# Design review: a nanobody against a halobacterial output domain

The target was the halobacterial output domain-containing protein from Natronoarchaeum.

Target sequence: MTGTTHGGHDRQQRIKREWDETTPPSTALVRAVANARGVEPTDLRPLYEVVDAEALDSLVRERDVTMTVEYHDFLATIHGDGRIELVDCEDES

Starting nanobody, numbered sequentially rather than by an antibody scheme: QVQLAETGGGLVQPGGARTLSCAASESILAFSAIGWYRQAPGKPRELVAEITASGRTNYGDSLKGRFTISRDNAANTVNLQMNNLAPEDTALYYCNARLTFKRVEIHYWGQGTQVTVSS

Here is the predicted structure of the unmutated complex.
């Protein structure tokens, strides 16, 4: 993982797809990352190599839980209210 | 289901002190860390203080040594002592319990308790 800005706090917080009744958290996460990288979801390494998708989908549905997953050079924060936020993980936090 | 309950918020004058307490439904030693975050209107939620299962403490950068976190294992609570409060400390304070696994971090949140610092 490489980045041109170290300690500069040039983190990009991207507007992210939201999960809902038709788009579960795990699906929304993969789509958000694929879109942020400009690739198709099938071009990403499988999500199951990072997290159990069923566990993710179940836990995040709890009202007072957030989950942060490091996936494809992003720190992705998945909220119980349906939001997904991506931050570039340029320094591997 | 993890439940966290905050107490101790309220109105305080500048220079004053306040202690926040968080009671957890699960053993506080079962988490990777437990502690406090805060969020002022229009700002992102930020770490105030946390204490790990091993007892190591971490504090947010902007606190200038004014805050102290401690835990009471017998009462199963985590406490935040806040001293020399200033208007910039006005925020909703959330108890937070964190579990960290490999590339995944799970946060459990309380409902928050408001601390308001005004003259």
């Amino acid at each position: 993982m490489t980045g041109t800005t170290h300690g500069g706090h040039d983190r990009q917080q991207r507007i992210k797809r939201e999960w809902d009744e038709t788009t579960p958290p795990s699906t929304a996460l993969v789509r958000a990352v694929a879109n942020a990288r400009g690739v198709e979801p099938t071009d990403l390494r499988p999500l199951y190599e990072v997290v159990d998708a069923e566990a993710l989908d179940s836990l995040v549905r709890e009202r007072d839980v957030t989950m942060t997953v490091e996936y494809h050079d992003f720190l992705a924060t998945i909220h119980g209210d349906g939001r997904i936020e991506l931050v570039d993980c340029e320094d591997e936090s | 289901q993890v439940q966290l309950a905050e107490t101790g918020g309220g109105l305080v004058q500048p220079g004053g002190a306040r202690t926040l307490s968080c009671a957890a439904s699960e053993s506080i030693l079962a988490f990777s860390a437990i502690g406090w975050y805060r969020q002022a209107p229009g700002k992102p939620r930020e770490l105030v203080a946390e204490i790990t299962a091993s007892g190591r403490t971490n504090y947010g950068d902007s606190l200038k040594g004014r805050f102290t976190i401690s835990r009471d294992n017998a009462a199963n609570t985590v406490n935040l002592q806040m001293n020399n409060l200033a208007p910039e400390d006005t925020a909703l304070y959330y108890c937070n319990a964190r579990l960290t696994f490999k590339r995944v971090e799970i946060h459990y949140w309380g409902q928050g308790t408001q601390v308001t610092v005004s003259s």

All structures and binding changes described here were predicted by a model, not measured.

## Trial 1

The binder received three CDR3 mutations: R to Y at position 103, E to L at position 105 and Y to G at position 108. R103 had rested on target V50, near the like-charged R45, and Y108 on target V65. The backbones of R103 and E105 had hydrogen-bonded to those of target E70 and T68, respectively.

Versus the baseline, here the starting design, the variant was predicted to bind far worse. The model could not place it reliably, so the loss could not be traced to any one mutation.

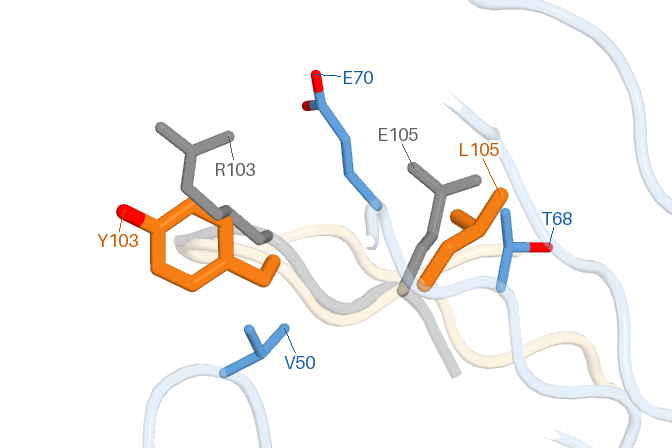
R to Y at position 103 and E to L at position 105, with old side chains gray, new ones orange, and target V50, T68 and E70 blue. These views use one predicted model apiece and draw its polar contacts as dashes; the text goes by what most predictions agree on, which may be fewer bonds.

## Trial 2

The binder was altered by E to L at position 105, I to L at position 106 and Y to F at position 108. The old residues had contacted target T68, M67 and V65, respectively.

Its predicted grip was loosened. L105 added side-chain contact with target T68, L106 reached target L59 as well as M67, and F108 stayed on target V65. These contacts did not explain the decline.

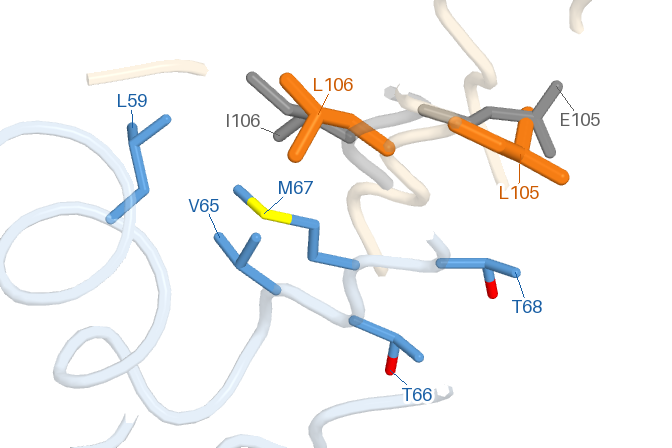
I to L at position 106 and E to L at position 105, near target L59, M67 and T68.

## Trial 3

This trial combined A to S at position 30, in CDR1, with T to S at position 100 and K to T at position 102, in CDR3. None of the old residues had touched the target consistently.

The mutations left the nanobody a stronger predicted binder, and all three entered the baseline. The new residues made no lasting contact either, although binder Q1 now lay against target E62. An indirect effect on loop shape or charge was possible, but no mutation could be singled out.

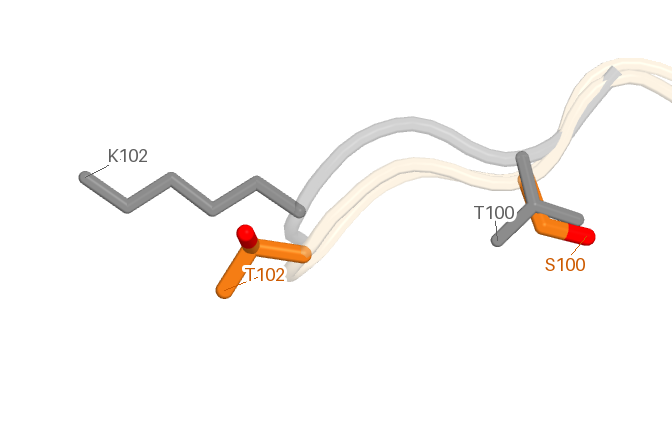
K to T at position 102 and T to S at position 100, with no target residue near enough to draw.

## Trial 4

The only mutation was I to F at position 106, where isoleucine had leaned on target M67.

Compared with the baseline, the variant was expected to bind far worse, and no dependable binding mode emerged. Since both residues are hydrophobic, size or shape was the likely problem: a rigid aromatic ring may not have fitted where a compact aliphatic side chain did.

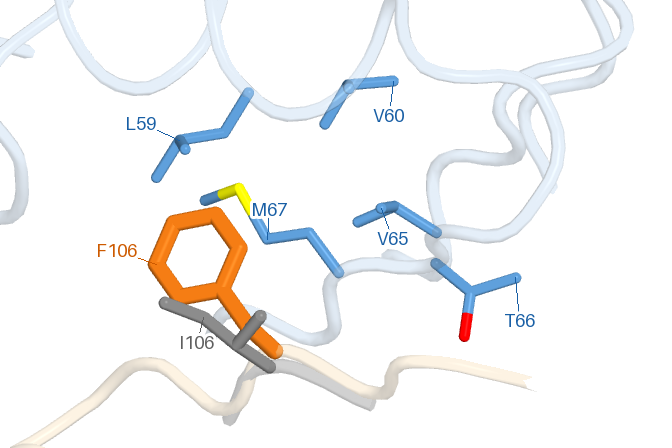
I to F at position 106, among target L59, V60, V65 and M67.

## Trial 5

The binder was changed by V to A at position 104, E to D at position 105 and Y to Q at position 108. V104 had nestled among target V51, M67 and V69, E105 had paired with the backbone of target T68, and Y108 had covered target V65.

Its modelled grip was greatly loosened. A104 reached only target V69, and Q108 merely grazed target D64 and V65. D105 kept the backbone bond, and binder I106 gained contact with target L59. Reduced hydrophobic burial at 104 and 108 was a plausible cause, though the aspartate may also have contributed.

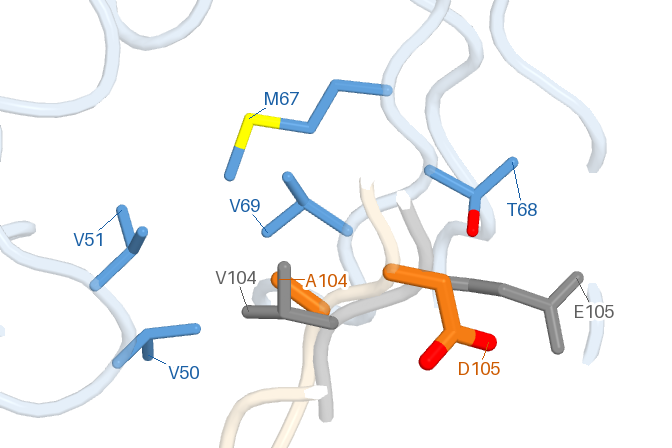
V to A at position 104 and E to D at position 105, beside target V51, M67, T68 and V69.

## Trial 6

This trial paired R to D at position 103 with H to F at position 107. R103 had lain against target V50 and E70 while bonding to the E70 backbone, and H107 had shared a backbone hydrogen bond with target T66.

The pair left the nanobody a much weaker binder in the prediction, with no trustworthy placement on the target. Aspartate may have been repelled by target E70, but its effect could not be separated from the phenylalanine's.

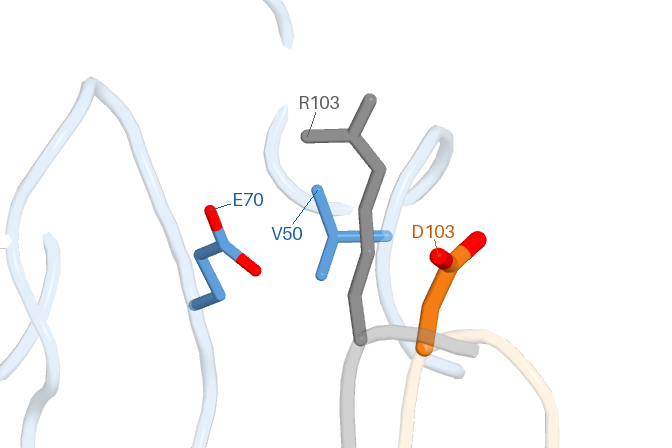
R to D at position 103, overlaid on the earlier design's pose, with target V50 and E70.

## Trial 7

The mutation H to N at position 107 replaced a residue that had held target T66 through its backbone.

Versus the baseline, the variant was predicted to bind about equally well, and H107 was retained. N107 made the same backbone bond, which suggested that the histidine ring had contributed little that asparagine could not.

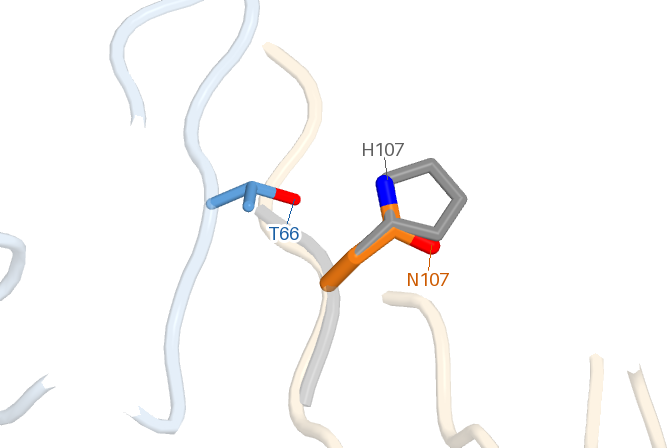
H to N at position 107, next to target T66.

## Trial 8

The binder was altered by E to I at position 105 and I to N at position 106. E105 had bonded to the backbone of target T68, and I106 had sat against target M67.

Its computed hold was sharply weakened, and the model found no convincing complex. A polar amide at 106 would be costly to bury against methionine, which offered a likely reason, although the mutation at 105 could have shared the blame.

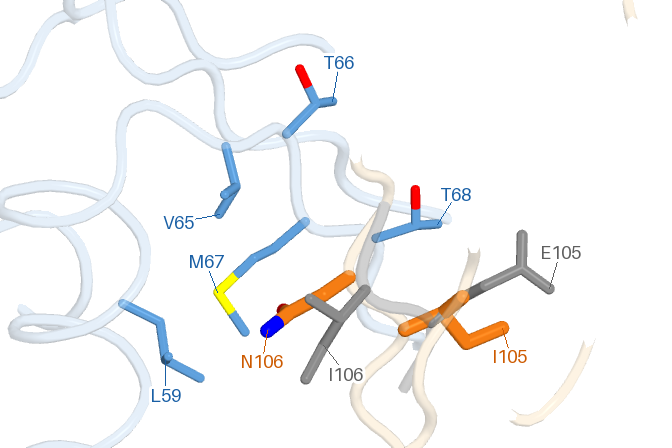
I to N at position 106 and E to I at position 105, near target L59, M67 and T68.

## Trial 9

This trial made one mutation, E to S at position 105. The glutamate had engaged the target only through a backbone hydrogen bond to T68.

The mutation made the nanobody a stronger predicted binder and was carried forward. S105 kept that bond, binder V104 traded target M67 for V50, and binder Q1 no longer rested on target E62. Removing a long, negatively charged side chain near target E70 may have helped, but the contacts did not establish this.

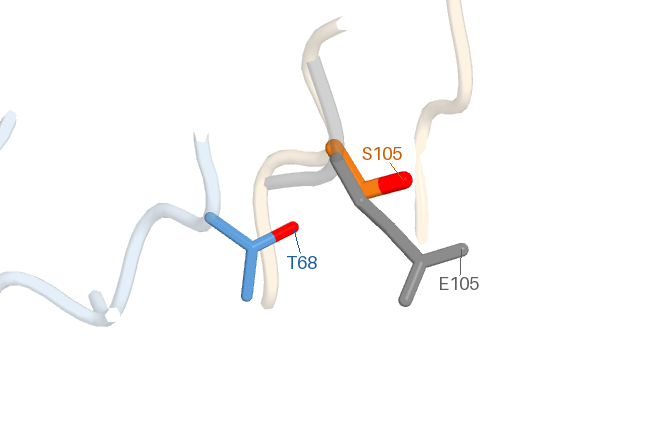
E to S at position 105, next to target T68.

## Trial 10

The mutations were R to G at position 103 and S to D at position 105. R103 had touched target V50 and E70, with target R45 nearby, and the two binder residues had made backbone bonds to target E70 and T68.

Against the baseline, the variant was modelled as binding far worse. Both backbone bonds survived, but G103 had no side chain to pack, and binder V104 also lost target V50. Lost packing, a floppier backbone and the return of negative charge at 105 were all possible causes.

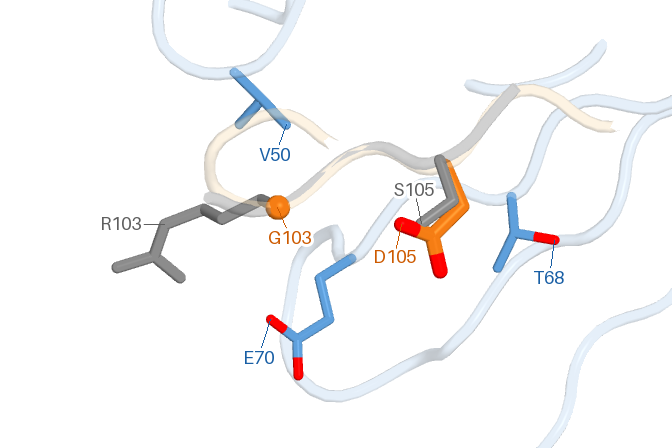
R to G at position 103 and S to D at position 105, with target V50, T68 and E70.

## Trial 11

The binder was changed by Y to E at position 108, where the tyrosine had lain on target V65.

Its predicted grip was much loosened. E108 only brushed target D64 and V65, and binder V104 slipped off target V50. The site probably favored a ring covering the valine over a carboxylate beside the acidic D64, consistent with glutamine's poor contact in trial 5.

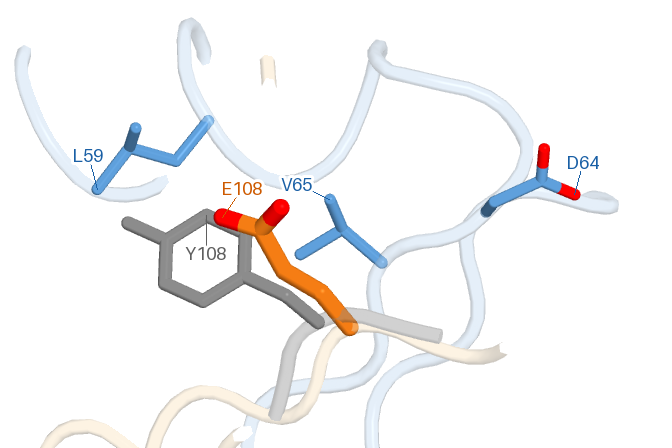
Y to E at position 108, near target L59, D64 and V65.

## Trial 12

This trial combined V to F at position 104 with H to W at position 107. V104 had touched target V50, V51 and V69, while H107 had offered only its backbone bond to target T66.

Together they left the nanobody a stronger binder in the model, and both joined the baseline. F104 settled against target V51, M67 and V69. W107 kept the backbone bond, spread over target T66, M67 and T68, and hydrogen-bonded to T68. Binder I106 also reached target L59. The larger rings probably buried more surface without disturbing the backbone pairing, though neither mutation was tested alone.

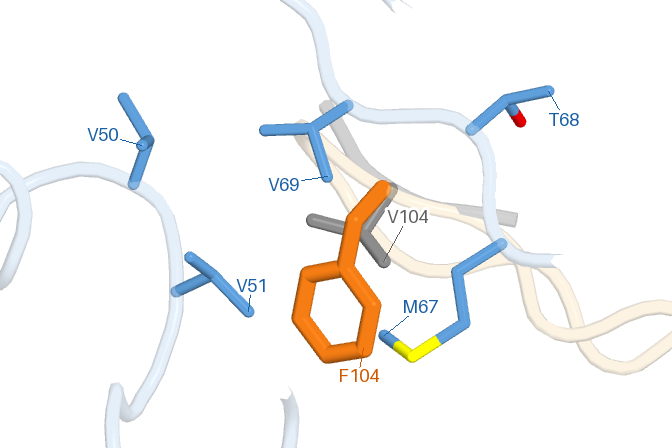
V to F at position 104, among target V50, V51, M67 and V69.

## Trial 13

The mutations were R to V at position 103, F to Q at position 104 and W to N at position 107. In this baseline, R103 had touched target V50 and formed a salt bridge and a backbone bond with target E70. F104 had contacted target V51, M67 and V69, and W107 had spanned target T66 to T68.

Versus the baseline, the variant was predicted to bind far worse, and its position on the target was uncertain. Removing both rings and the positive charge at once probably cost too much of the interface.

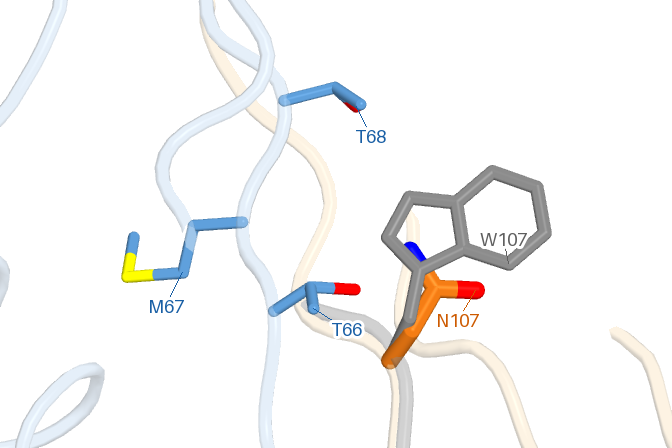
W to N at position 107, overlaid on the earlier design's pose, with target T66, M67 and T68.

## Trial 14

The binder was altered by R to Y at position 103, W to S at position 107 and Y to F at position 108. R103 had engaged target V50 and E70, W107 target T66 to T68, and Y108 target V65.

Its expected hold was greatly weakened. The backbone bonds persisted, as did packing on target V50 and V65. However, Y103 could not form the salt bridge, S107 lacked the tryptophan's side-chain contacts, and binder I106 lost target L59. Any of these losses could have contributed.

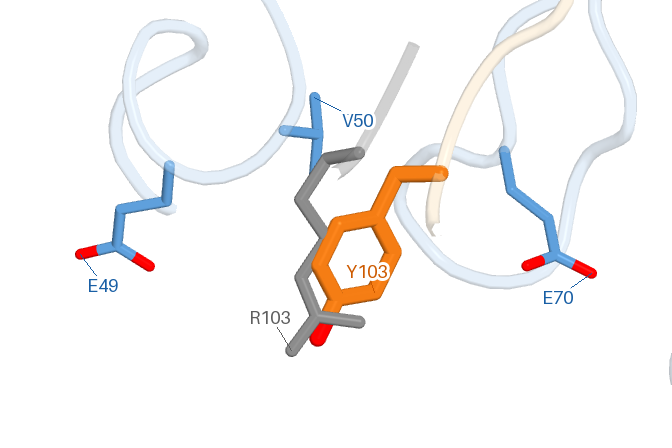
R to Y at position 103, near target E49, V50 and E70.

## Trial 15

This trial introduced R to Y at position 103, F to M at position 104 and S to Y at position 105. R103 had contacted target V50 and E70, F104 target V51, M67 and V69, and S105 the backbone of target T68.

The mutations left the nanobody a far weaker predicted binder. Y103 lacked the salt bridge, M104 missed target V69, and binder I106 lost target L59. Y105 lay against target T68 while binder W107 ceased to pack there, suggesting that the two rings competed for the same surface.

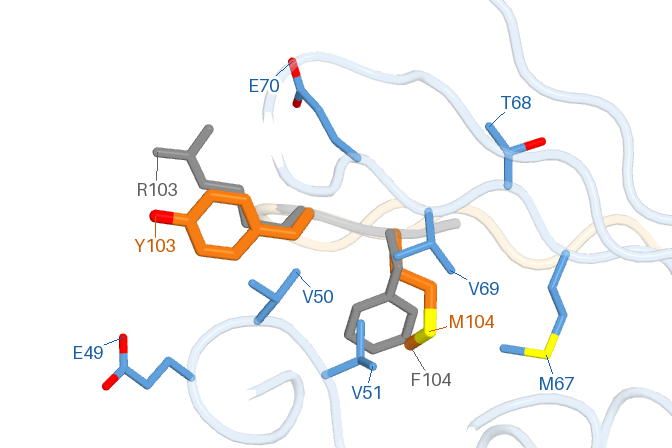
R to Y at position 103 and F to M at position 104, with target V50, V51, M67, V69 and E70.

## Trial 16

The mutations were R to S at position 103, S to T at position 105 and I to R at position 106. R103 had held target V50 and E70, S105 had bonded to target T68, and I106 had rested on target L59 and M67.

Relative to the baseline, the variant was computed to bind far worse, and the model settled on no reliable arrangement. Arginine in a hydrophobic site and the missing salt bridge were both plausible causes.

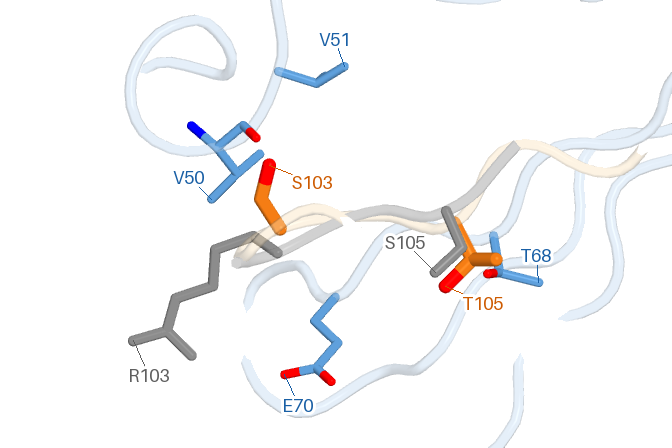
R to S at position 103 and S to T at position 105, overlaid on the earlier design's pose, with target V50, V51, T68 and E70.

## Trial 17

The binder was changed by S to I at position 105, where serine had made a backbone bond to target T68.

Its predicted grip was loosened, so S105 stayed. I105 preserved the bond, but binder W107 lost its packing against target T68, as in trial 15. Side chains two positions apart on a strand point the same way, so the branched isoleucine may have crowded the tryptophan.

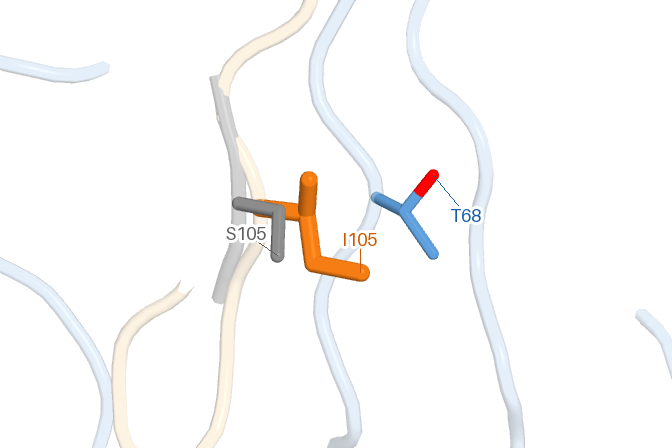
S to I at position 105, next to target T68.

## The resulting design

The best design came from trial 12 and was predicted to bind far better than the start, with a confidently modelled interface. It carried S30, S100 and T102 from trial 3, S105 from trial 9, and F104 and W107 from trial 12.

Final sequence: QVQLAETGGGLVQPGGARTLSCAASESILSFSAIGWYRQAPGKPRELVAEITASGRTNYGDSLKGRFTISRDNAANTVNLQMNNLAPEDTALYYCNARLSFTRFSIWYWGQGTQVTVSS

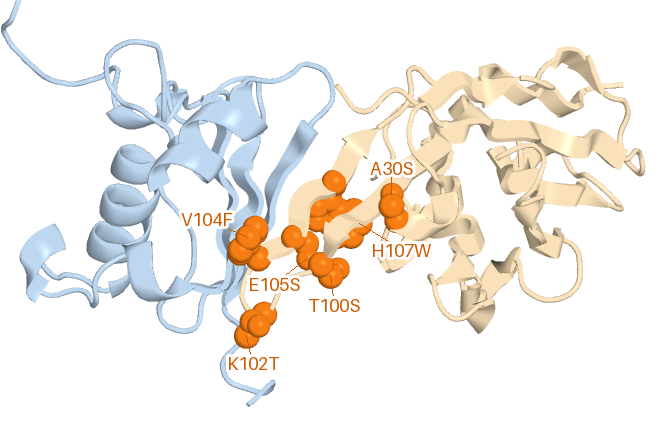
The whole final complex, with the target pale blue, the binder pale orange and side chains that differ from the start as orange spheres.

## What this target wanted from a binder

The predictions favored a CDR3 running as a strand alongside the target's own, with the backbones of binder residues 103, 105, 107 and 109 bonded to target E70, T68, T66 and D64. Framework residues added hydrogen bonds, W109 to target T66, Q111 to target D64 and Q1 to target E62. Backbone pairing alone was not enough, since several much weaker variants kept it.

The preferred hydrophobic side chains were phenylalanine at 104 for target V51, M67 and V69, isoleucine at 106 for target L59 and M67, and tyrosine at 108 for target V65. Tryptophan at 107 covered target T66 to T68, ideally with a small, neutral serine at 105. Arginine at 103 could both rest on target V50 and pair with target E70. Every variant lacking it fared far worse, although it was never mutated alone.

Single mutations argued against phenylalanine at 106, glutamate at 108, and glutamate or isoleucine at 105. Less directly, the predictions for combined mutations disfavored small or polar residues at 104, polar or charged ones at 106, and loss of the ring at 108.